# Nanobody variants against a bacterial ferredoxin

The target is a bacterial ferredoxin: MTYVVTDSCVKCKYTDCVEVCPVDCFHEGEMMVVIDPEKCIDCGVCEAECPVGAIKPEAEELIKWIELGQEFSKKWPQILHKKAPLPQADLYKDKTNKFEKYCISK

The starting nanobody, numbered sequentially along its chain: EVQLVESGGGVVQPGRSLRLSCAASGFSSSDNIMHWVRQAPGKGLEWIGNIITPDNINYNPSLKSLVTISRDDSTNTLYLQMNSLRAEDTAIYYCARRERREDPRGSETYWGKGTLVTVSS

Modelled complex:
Amino acid sequence: MTYVVTDSCVKCKYTDCVEVCPVDCFHEGEMMVVIDPEKCIDCGVCEAECPVGAIKPEAEELIKWIELGQEFSKKWPQILHKKAPLPQADLYKDKTNKFEKYCISK
Amino acid sequence: EVQLVESGGGVVQPGRSLRLSCAASGFSSSDNIMHWVRQAPGKGLEWIGNIITPDNINYNPSLKSLVTISRDDSTNTLYLQMNSLRAEDTAIYYCARRERREDPRGSETYWGKGTLVTVSS
């Protein structure tokens, strides 16, 4: 069982979740963070910390996001500290389908 | 130097209570997020709870009625009170520290060595 970061994180990257993870399972791309499902211990602490509700428990309808997290955790560097949100986070926090539009493989 | 030393483990009978301690040095525990995590034999890590501030203490919902986390700032010590112990509570209990301040070099969550609790008749 794992938690997963979904579309709402894209272009926002608030990173409040990173601070509370006891197992350091977050990795960062340019426009979002992801959870490494192999490291996650299913504690759920990060879900409440995300200001935009991007983090959710594993569910069948979210399997695509889990697979992307597993892939990107192998490519993207680990993030260990909370950072400032992306400059335009507040403009993009209520937009949808952002992964397809903005978040590339980096 | 950052150190976390857990203590208070041992063999206890089912139904009894036990208080574990985590003595911190090299940092102020009140400026950090402190976690309790356990690992039963042959199992993965199970998060027990954390303390972020004195007014922000969070628990694993499955354990909430059985455990209490507290911190004594004057001794820089974190506590885990466990009640109504069961055989399934047999585990190594770790405290862990997560730094709250922004640090460009970042630091991984620091874990103590753990203290073993065995619940057995």

Every structure and binding outcome here comes from prediction, and none from measurement.

## 1. E102Y

Problem: How does the binder fare with E102Y, which puts an aromatic ring in place of an acid in CDR3?

Solution: It ranks far lower than the parent sequence. Binder Glu102 only grazes target Lys82, Lys83 and Ala84, yet with tyrosine the binder cannot be placed reliably. Losing a negative charge near the lysines may matter, but such light contacts do not explain so large a drop.

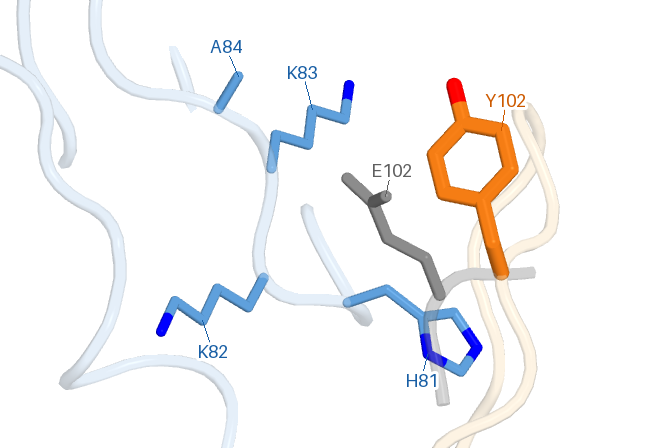
E102Y overlaid on the parent pose near target His81, Lys82, Lys83 and Ala84, with the old side chain gray, the new one orange and target residues blue. Throughout, dashed lines are the polar contacts of just the one model drawn; the description keeps to bonds found in a majority of the models.

## 2. H35V

Problem: What follows from H35V, which gives the binder's CDR1 a small, branched side chain?

Solution: The design is a much poorer predicted binder. Binder His35 rests against Pro22 in a target loop, whereas the valine variant has no dependable pose. Valine may be too short to fill that space, and it also lacks histidine's polar nitrogens.

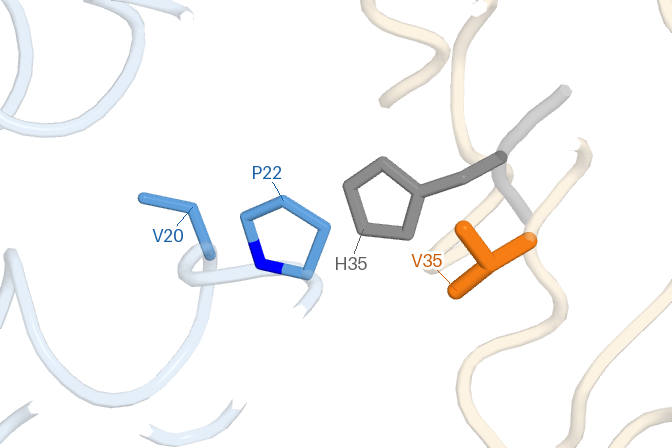
H35V beside target Val20 and Pro22.

## 3. E102K and G106Y

Problem: E102K reverses a charge in the binder's CDR3, and G106Y adds a ring to the same loop. How does the pair rank?

Solution: It falls far below the parent sequence. Binder Glu102 lightly brushes target Lys82 to Ala84, and binder Gly106 skims target Leu80 and His81. The new complex is too uncertain to read. Charge repulsion or lost glycine flexibility could contribute, but this design cannot separate them.

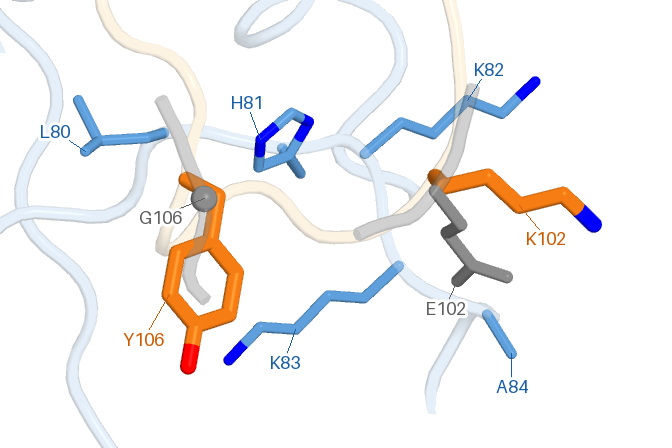
E102K and G106Y overlaid on the parent pose, along target Leu80 to Ala84.

## 4. D103T

Problem: What happens when D103T trades a CDR3 acid for a neutral, polar residue?

Solution: The ranking is about the same, and the parent sequence stays. Binder Asp103 lies against target His81, which Thr103 hardly reaches. Binder Glu102 now settles against that histidine, which may make up for the loss.

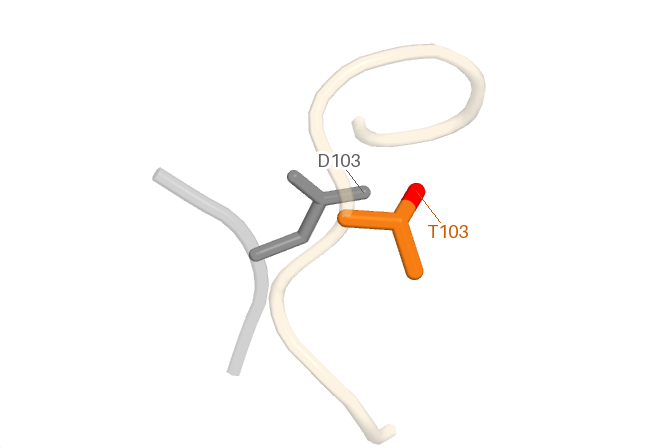
D103T with the parent binder overlaid on the new pose and no target residue close enough to draw.

## 5. E108H

Problem: Does E108H, which swaps glutamate for histidine late in CDR3, move the ranking?

Solution: Yes, the design is inferior by the score. Binder Glu108 touches target Leu80 and sits near the like-charged target Asp24. His108 keeps the leucine contact and removes the apparent repulsion, so the contacts do not account for the decline.

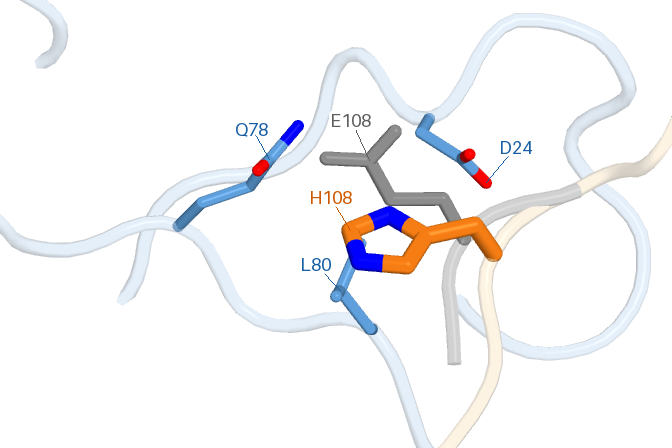
E108H with target Asp24, Gln78 and Leu80.

## 6. R100K and E102Q

Problem: In the binder's CDR3, R100K keeps a positive charge while E102Q turns an acid into an amide. What is the result?

Solution: This design ranks lower. In the parent sequence, binder Arg100 forms a salt bridge with Glu19 on a target helix, and binder Glu102 sits at the fringe of the interface. The variant yields no trustworthy pose. Lysine may reproduce arginine's reach poorly, though either change could be responsible.

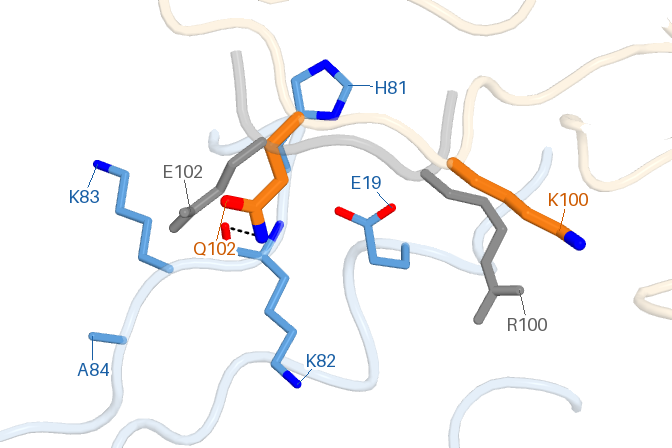
R100K and E102Q with target Glu19 and His81 to Ala84.

## 7. R98W and R100K

Problem: How does the binder respond when R98W and R100K replace two CDR3 arginines together?

Solution: Predicted binding is far poorer. Binder Arg98 forms a salt bridge with target Asp24, lies against target Glu19 and Leu80, and hydrogen-bonds to their backbones. Binder Arg100 pairs with the charge of target Glu19. No reliable arrangement emerges after the changes. Tryptophan cannot supply a salt bridge, making it a plausible cause, although its effect is not isolated here.

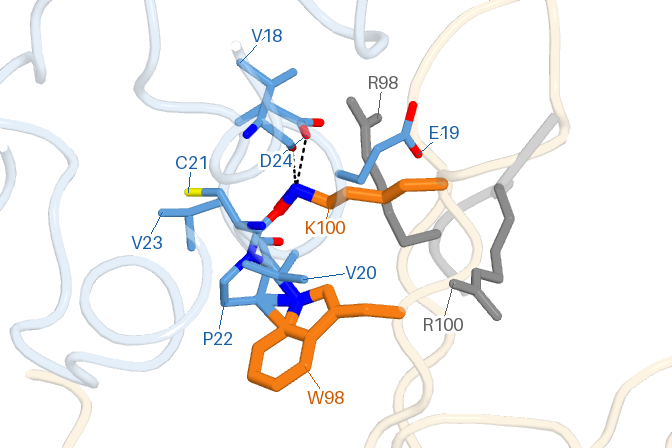
R98W and R100K beside target Val18 to Asp24.

## 8. E99P

Problem: E99P places a proline in the binder's CDR3. Where does this design rank?

Solution: It ranks higher and becomes the parent sequence. Binder Glu99 leans on target His81, while Pro99 makes only glancing contact. Binder Ser107, however, gains packing and a side-chain hydrogen bond with that histidine. Proline restricts the backbone, so it may favor a loop shape that presents the serine well.

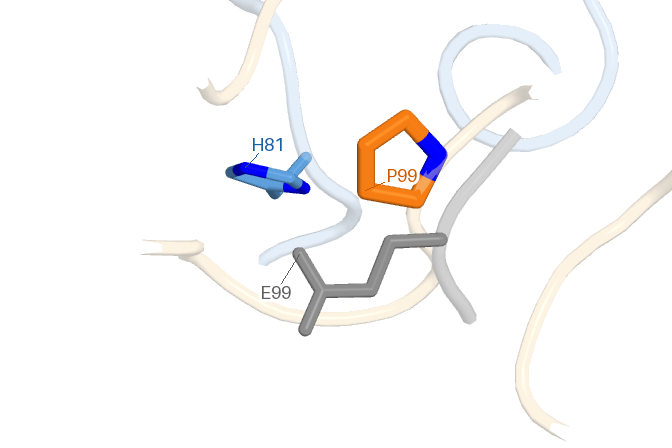
E99P near target His81.

## 9. S107H

Problem: With Pro99 carried forward, what does the CDR3 change S107H do?

Solution: It makes a poorer predicted binder. Binder Ser107 nestles against target Leu80 and His81 and hydrogen-bonds to the latter, but His107 retains only the leucine contact. A new hydrogen bond from binder His35 to the backbone of target Val20 apparently fails to compensate. The small hydroxyl seems to fit here better than a ring.

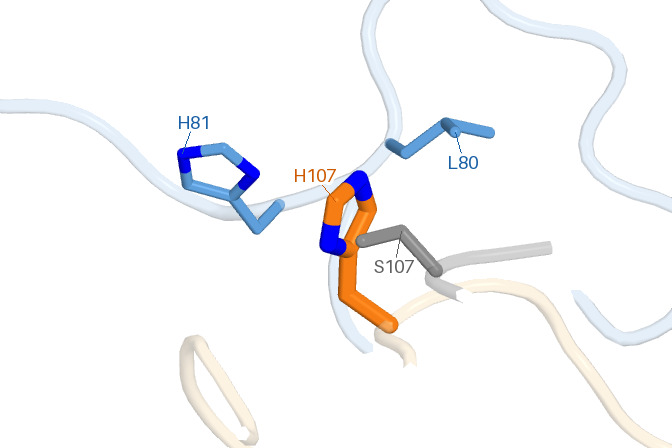
S107H with target Leu80 and His81.

## 10. N50D and D103Y

Problem: N50D adds an acid to CDR2, and D103Y exchanges one for tyrosine in CDR3. How do they fare together?

Solution: By the score, the design is far inferior. Binder residue 50 skims target Val45 in either form, while binder residue 103 loses its faint contact with target His81. Elsewhere, target Glu19 loses its salt bridge with binder Arg100 and its packing with binder Ile33.

Binder Arg98 shifts its packing from target Leu80 to Glu19, and the backbone of binder Ser107 gains a hydrogen bond to target His81. The lost salt bridge may outweigh these gains, but neither change can be blamed alone.

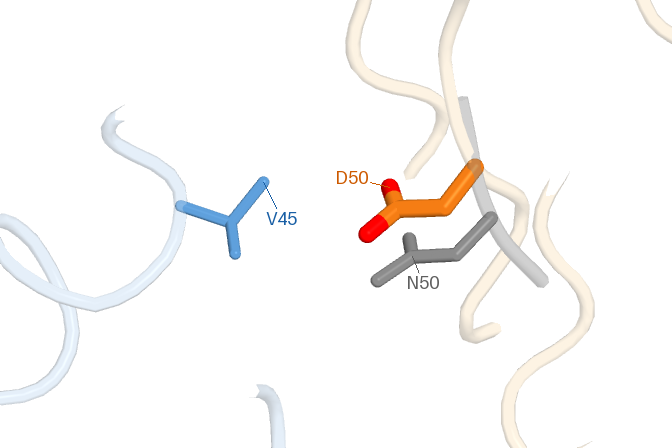
N50D near target Val45.

## 11. R98W

Problem: What is the effect of R98W by itself, near the start of CDR3?

Solution: The design drops far down the ranking. In the parent sequence, binder Arg98 pairs with target Asp24 and hydrogen-bonds to the backbones of target Val18, Glu19, Cys21 and Leu80. With tryptophan, the binder's placement is uncertain. This oxygen-rich site probably suits a flexible, positive donor better than a bulky neutral ring.

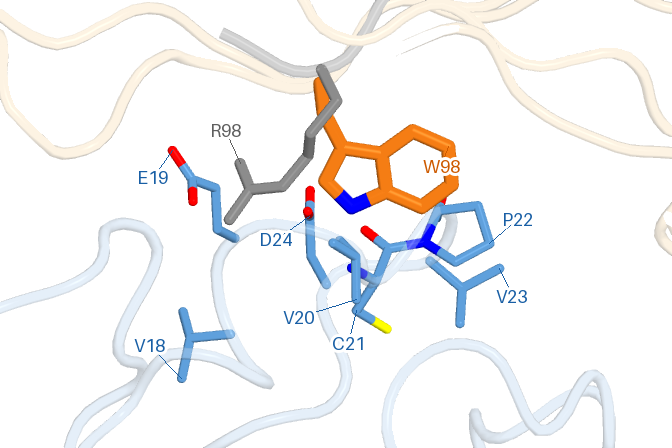
R98W overlaid on the parent pose, with target Val18 to Asp24.

## 12. H35F

Problem: H35F keeps a ring in the binder's CDR1 but makes it nonpolar. How does it compare?

Solution: It is greatly inferior by the score. Binder His35 meets target Pro22, and Phe35 extends this to target Val20 and Cys21, so lost packing is not the explanation. Since valine also fares badly, the position may need histidine's particular combination of shape and polarity.

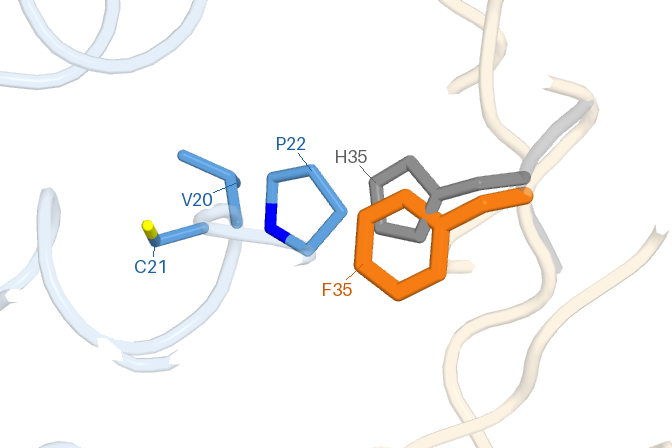
H35F with target Val20, Cys21 and Pro22.

## 13. R98F

Problem: What comes of R98F, which puts a smaller ring than tryptophan at this CDR3 position?

Solution: The result is a far poorer predicted binder. No convincing pose replaces the one in which binder Arg98 engages target Asp24 and the nearby backbone. Phenylalanine's side chain has neither charge nor a hydrogen-bond donor, which suggests that tryptophan's trouble goes beyond its size.

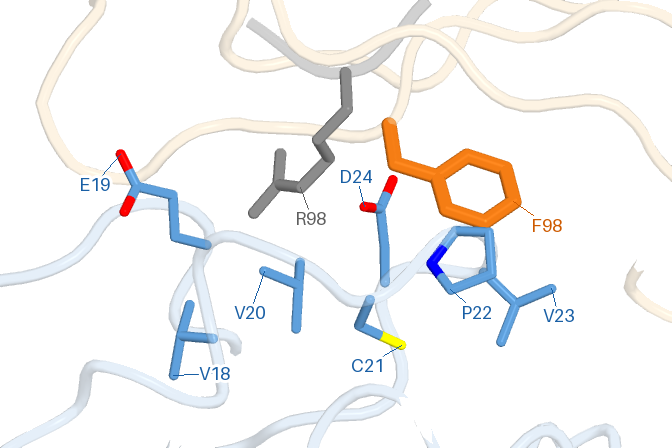
R98F overlaid on the parent pose, alongside target Val18 to Asp24.

## 14. R98K and R101E

Problem: R98K substitutes one base for another, and R101E reverses a nearby CDR3 charge. What is the outcome?

Solution: The design is superior by the score, and both changes enter the parent sequence. Binder Lys98 keeps the salt bridge to target Asp24 and the hydrogen bond to the target Leu80 backbone. It gives up arginine's other backbone bonds and rests against target Glu19.

Binder Arg101 has a backbone hydrogen bond to target His81, which Glu101 merely brushes. Binder Thr109 gains a hydrogen bond to the backbone of target Pro22. Retaining the charge probably explains why lysine is tolerated where rings are not, but the improvement belongs to the pair.

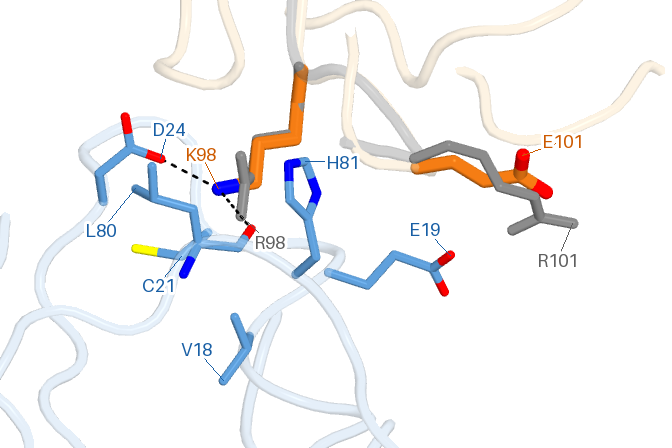
R98K and R101E with target residues including Glu19, Asp24, Leu80 and His81.

## 15. S28T

Problem: How does S28T, which adds a methyl group in CDR1, affect the new parent sequence?

Solution: The two rank about level, and the change is not kept. Neither serine nor threonine at binder position 28 has a lasting contact with the target. Binder Ser107 picks up contact with target Leu80, without evident benefit.

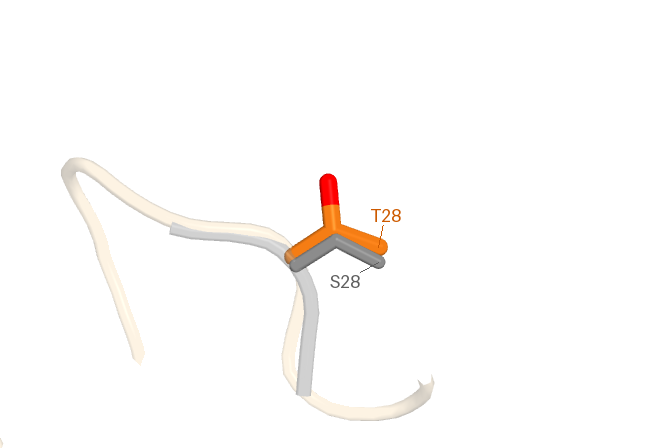
S28T, with no target residue near enough to draw.

## 16. E101H

Problem: What happens when E101H replaces the recently introduced CDR3 glutamate?

Solution: Predicted binding is essentially unchanged, so the binder keeps Glu101. Both side chains only graze target His81. This suggests that a negative charge at binder position 101 is not essential to the gain in design 14.

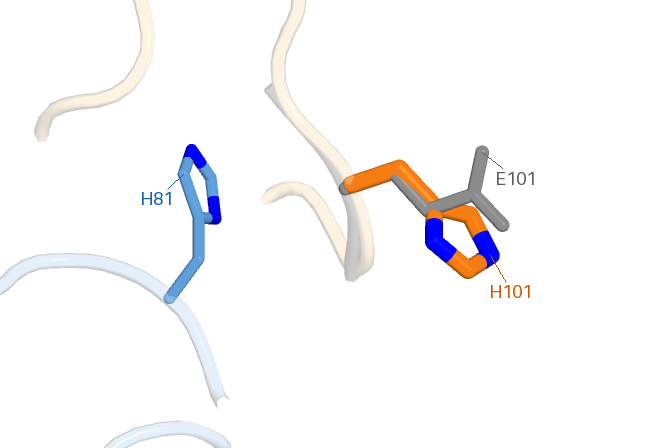
E101H near target His81.

## 17. T109K

Problem: T109K puts a long, positive side chain near the end of CDR3. How does the design rank?

Solution: It ranks much lower. Binder Thr109 hydrogen-bonds to target Asp24 through both side chain and backbone, and it also touches target Pro22 and bonds to its backbone. Lys109 instead lies against target Val23, forming no salt bridge with the neighboring aspartate.

Binder Glu108 takes over target His81 from binder Ser107, and binder Lys98 gains a bond to the target Val18 backbone. These adjustments seem unable to replace threonine's close polar fit.

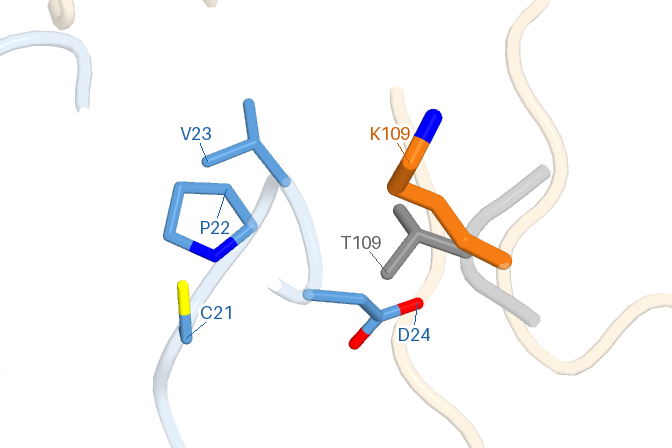
T109K with target Cys21, Pro22, Val23 and Asp24.

## 18. K98W and S107Q

Problem: What results from combining a ring, K98W, with an amide, S107Q, in CDR3?

Solution: The pair gives a much poorer predicted binder. In the parent sequence, binder Lys98 pairs with target Asp24 and binder Ser107 hydrogen-bonds to target His81. The variant cannot be positioned with confidence. This agrees with the other aromatic changes at position 98, though glutamine's share is unknown.

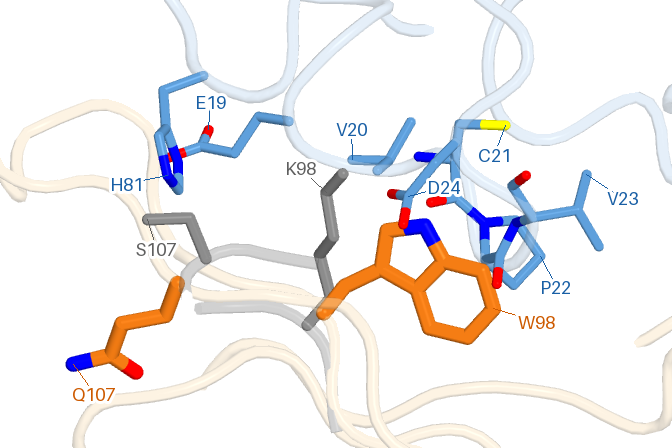
K98W and S107Q overlaid on the parent pose, with target Glu19 to Asp24 and His81.

## What the predictions favor

The best overall is design 14, carrying E99P, R98K and R101E: EVQLVESGGGVVQPGRSLRLSCAASGFSSSDNIMHWVRQAPGKGLEWIGNIITPDNINYNPSLKSLVTISRDDSTNTLYLQMNSLRAEDTAIYYCARKPREEDPRGSETYWGKGTLVTVSS

It ranks far higher than the starting nanobody, and its interface is predicted with moderate confidence.

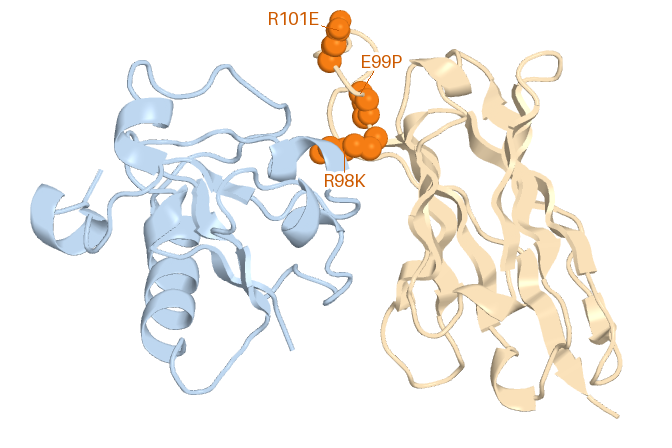
The final complex, with the target pale blue, the binder pale orange and the side chains changed by R98K, E99P and R101E as orange spheres.

The predictions favor a binder that meets the target's acids with well-placed polar groups. Binder position 98 suits lysine or arginine facing target Asp24, binder Arg100 pairs with target Glu19, and binder Thr109 offers a short hydroxyl side chain to target Pro22 and Asp24. Binder Ser107 engages target His81, perhaps helped by proline at binder position 99.

Around this polar core, binder His35 and Trp111 meet target Pro22. Hydrophobic contacts join binder Ile33 to target Val20, binder Leu45 to target Ile41, and binder Trp47 to target Cys43 and Val45. Of these surrounding positions only 35 is varied, and histidine is strongly preferred to valine or phenylalanine.

The predictions also disfavor aromatic rings at binder position 98, lysine at 109, histidine at 107 or 108, and tyrosine in place of Glu102. The changes tried alone at 28, 101 and 103 make little difference. Overall, they favor preserving the salt bridges and short polar side chains over adding bulk.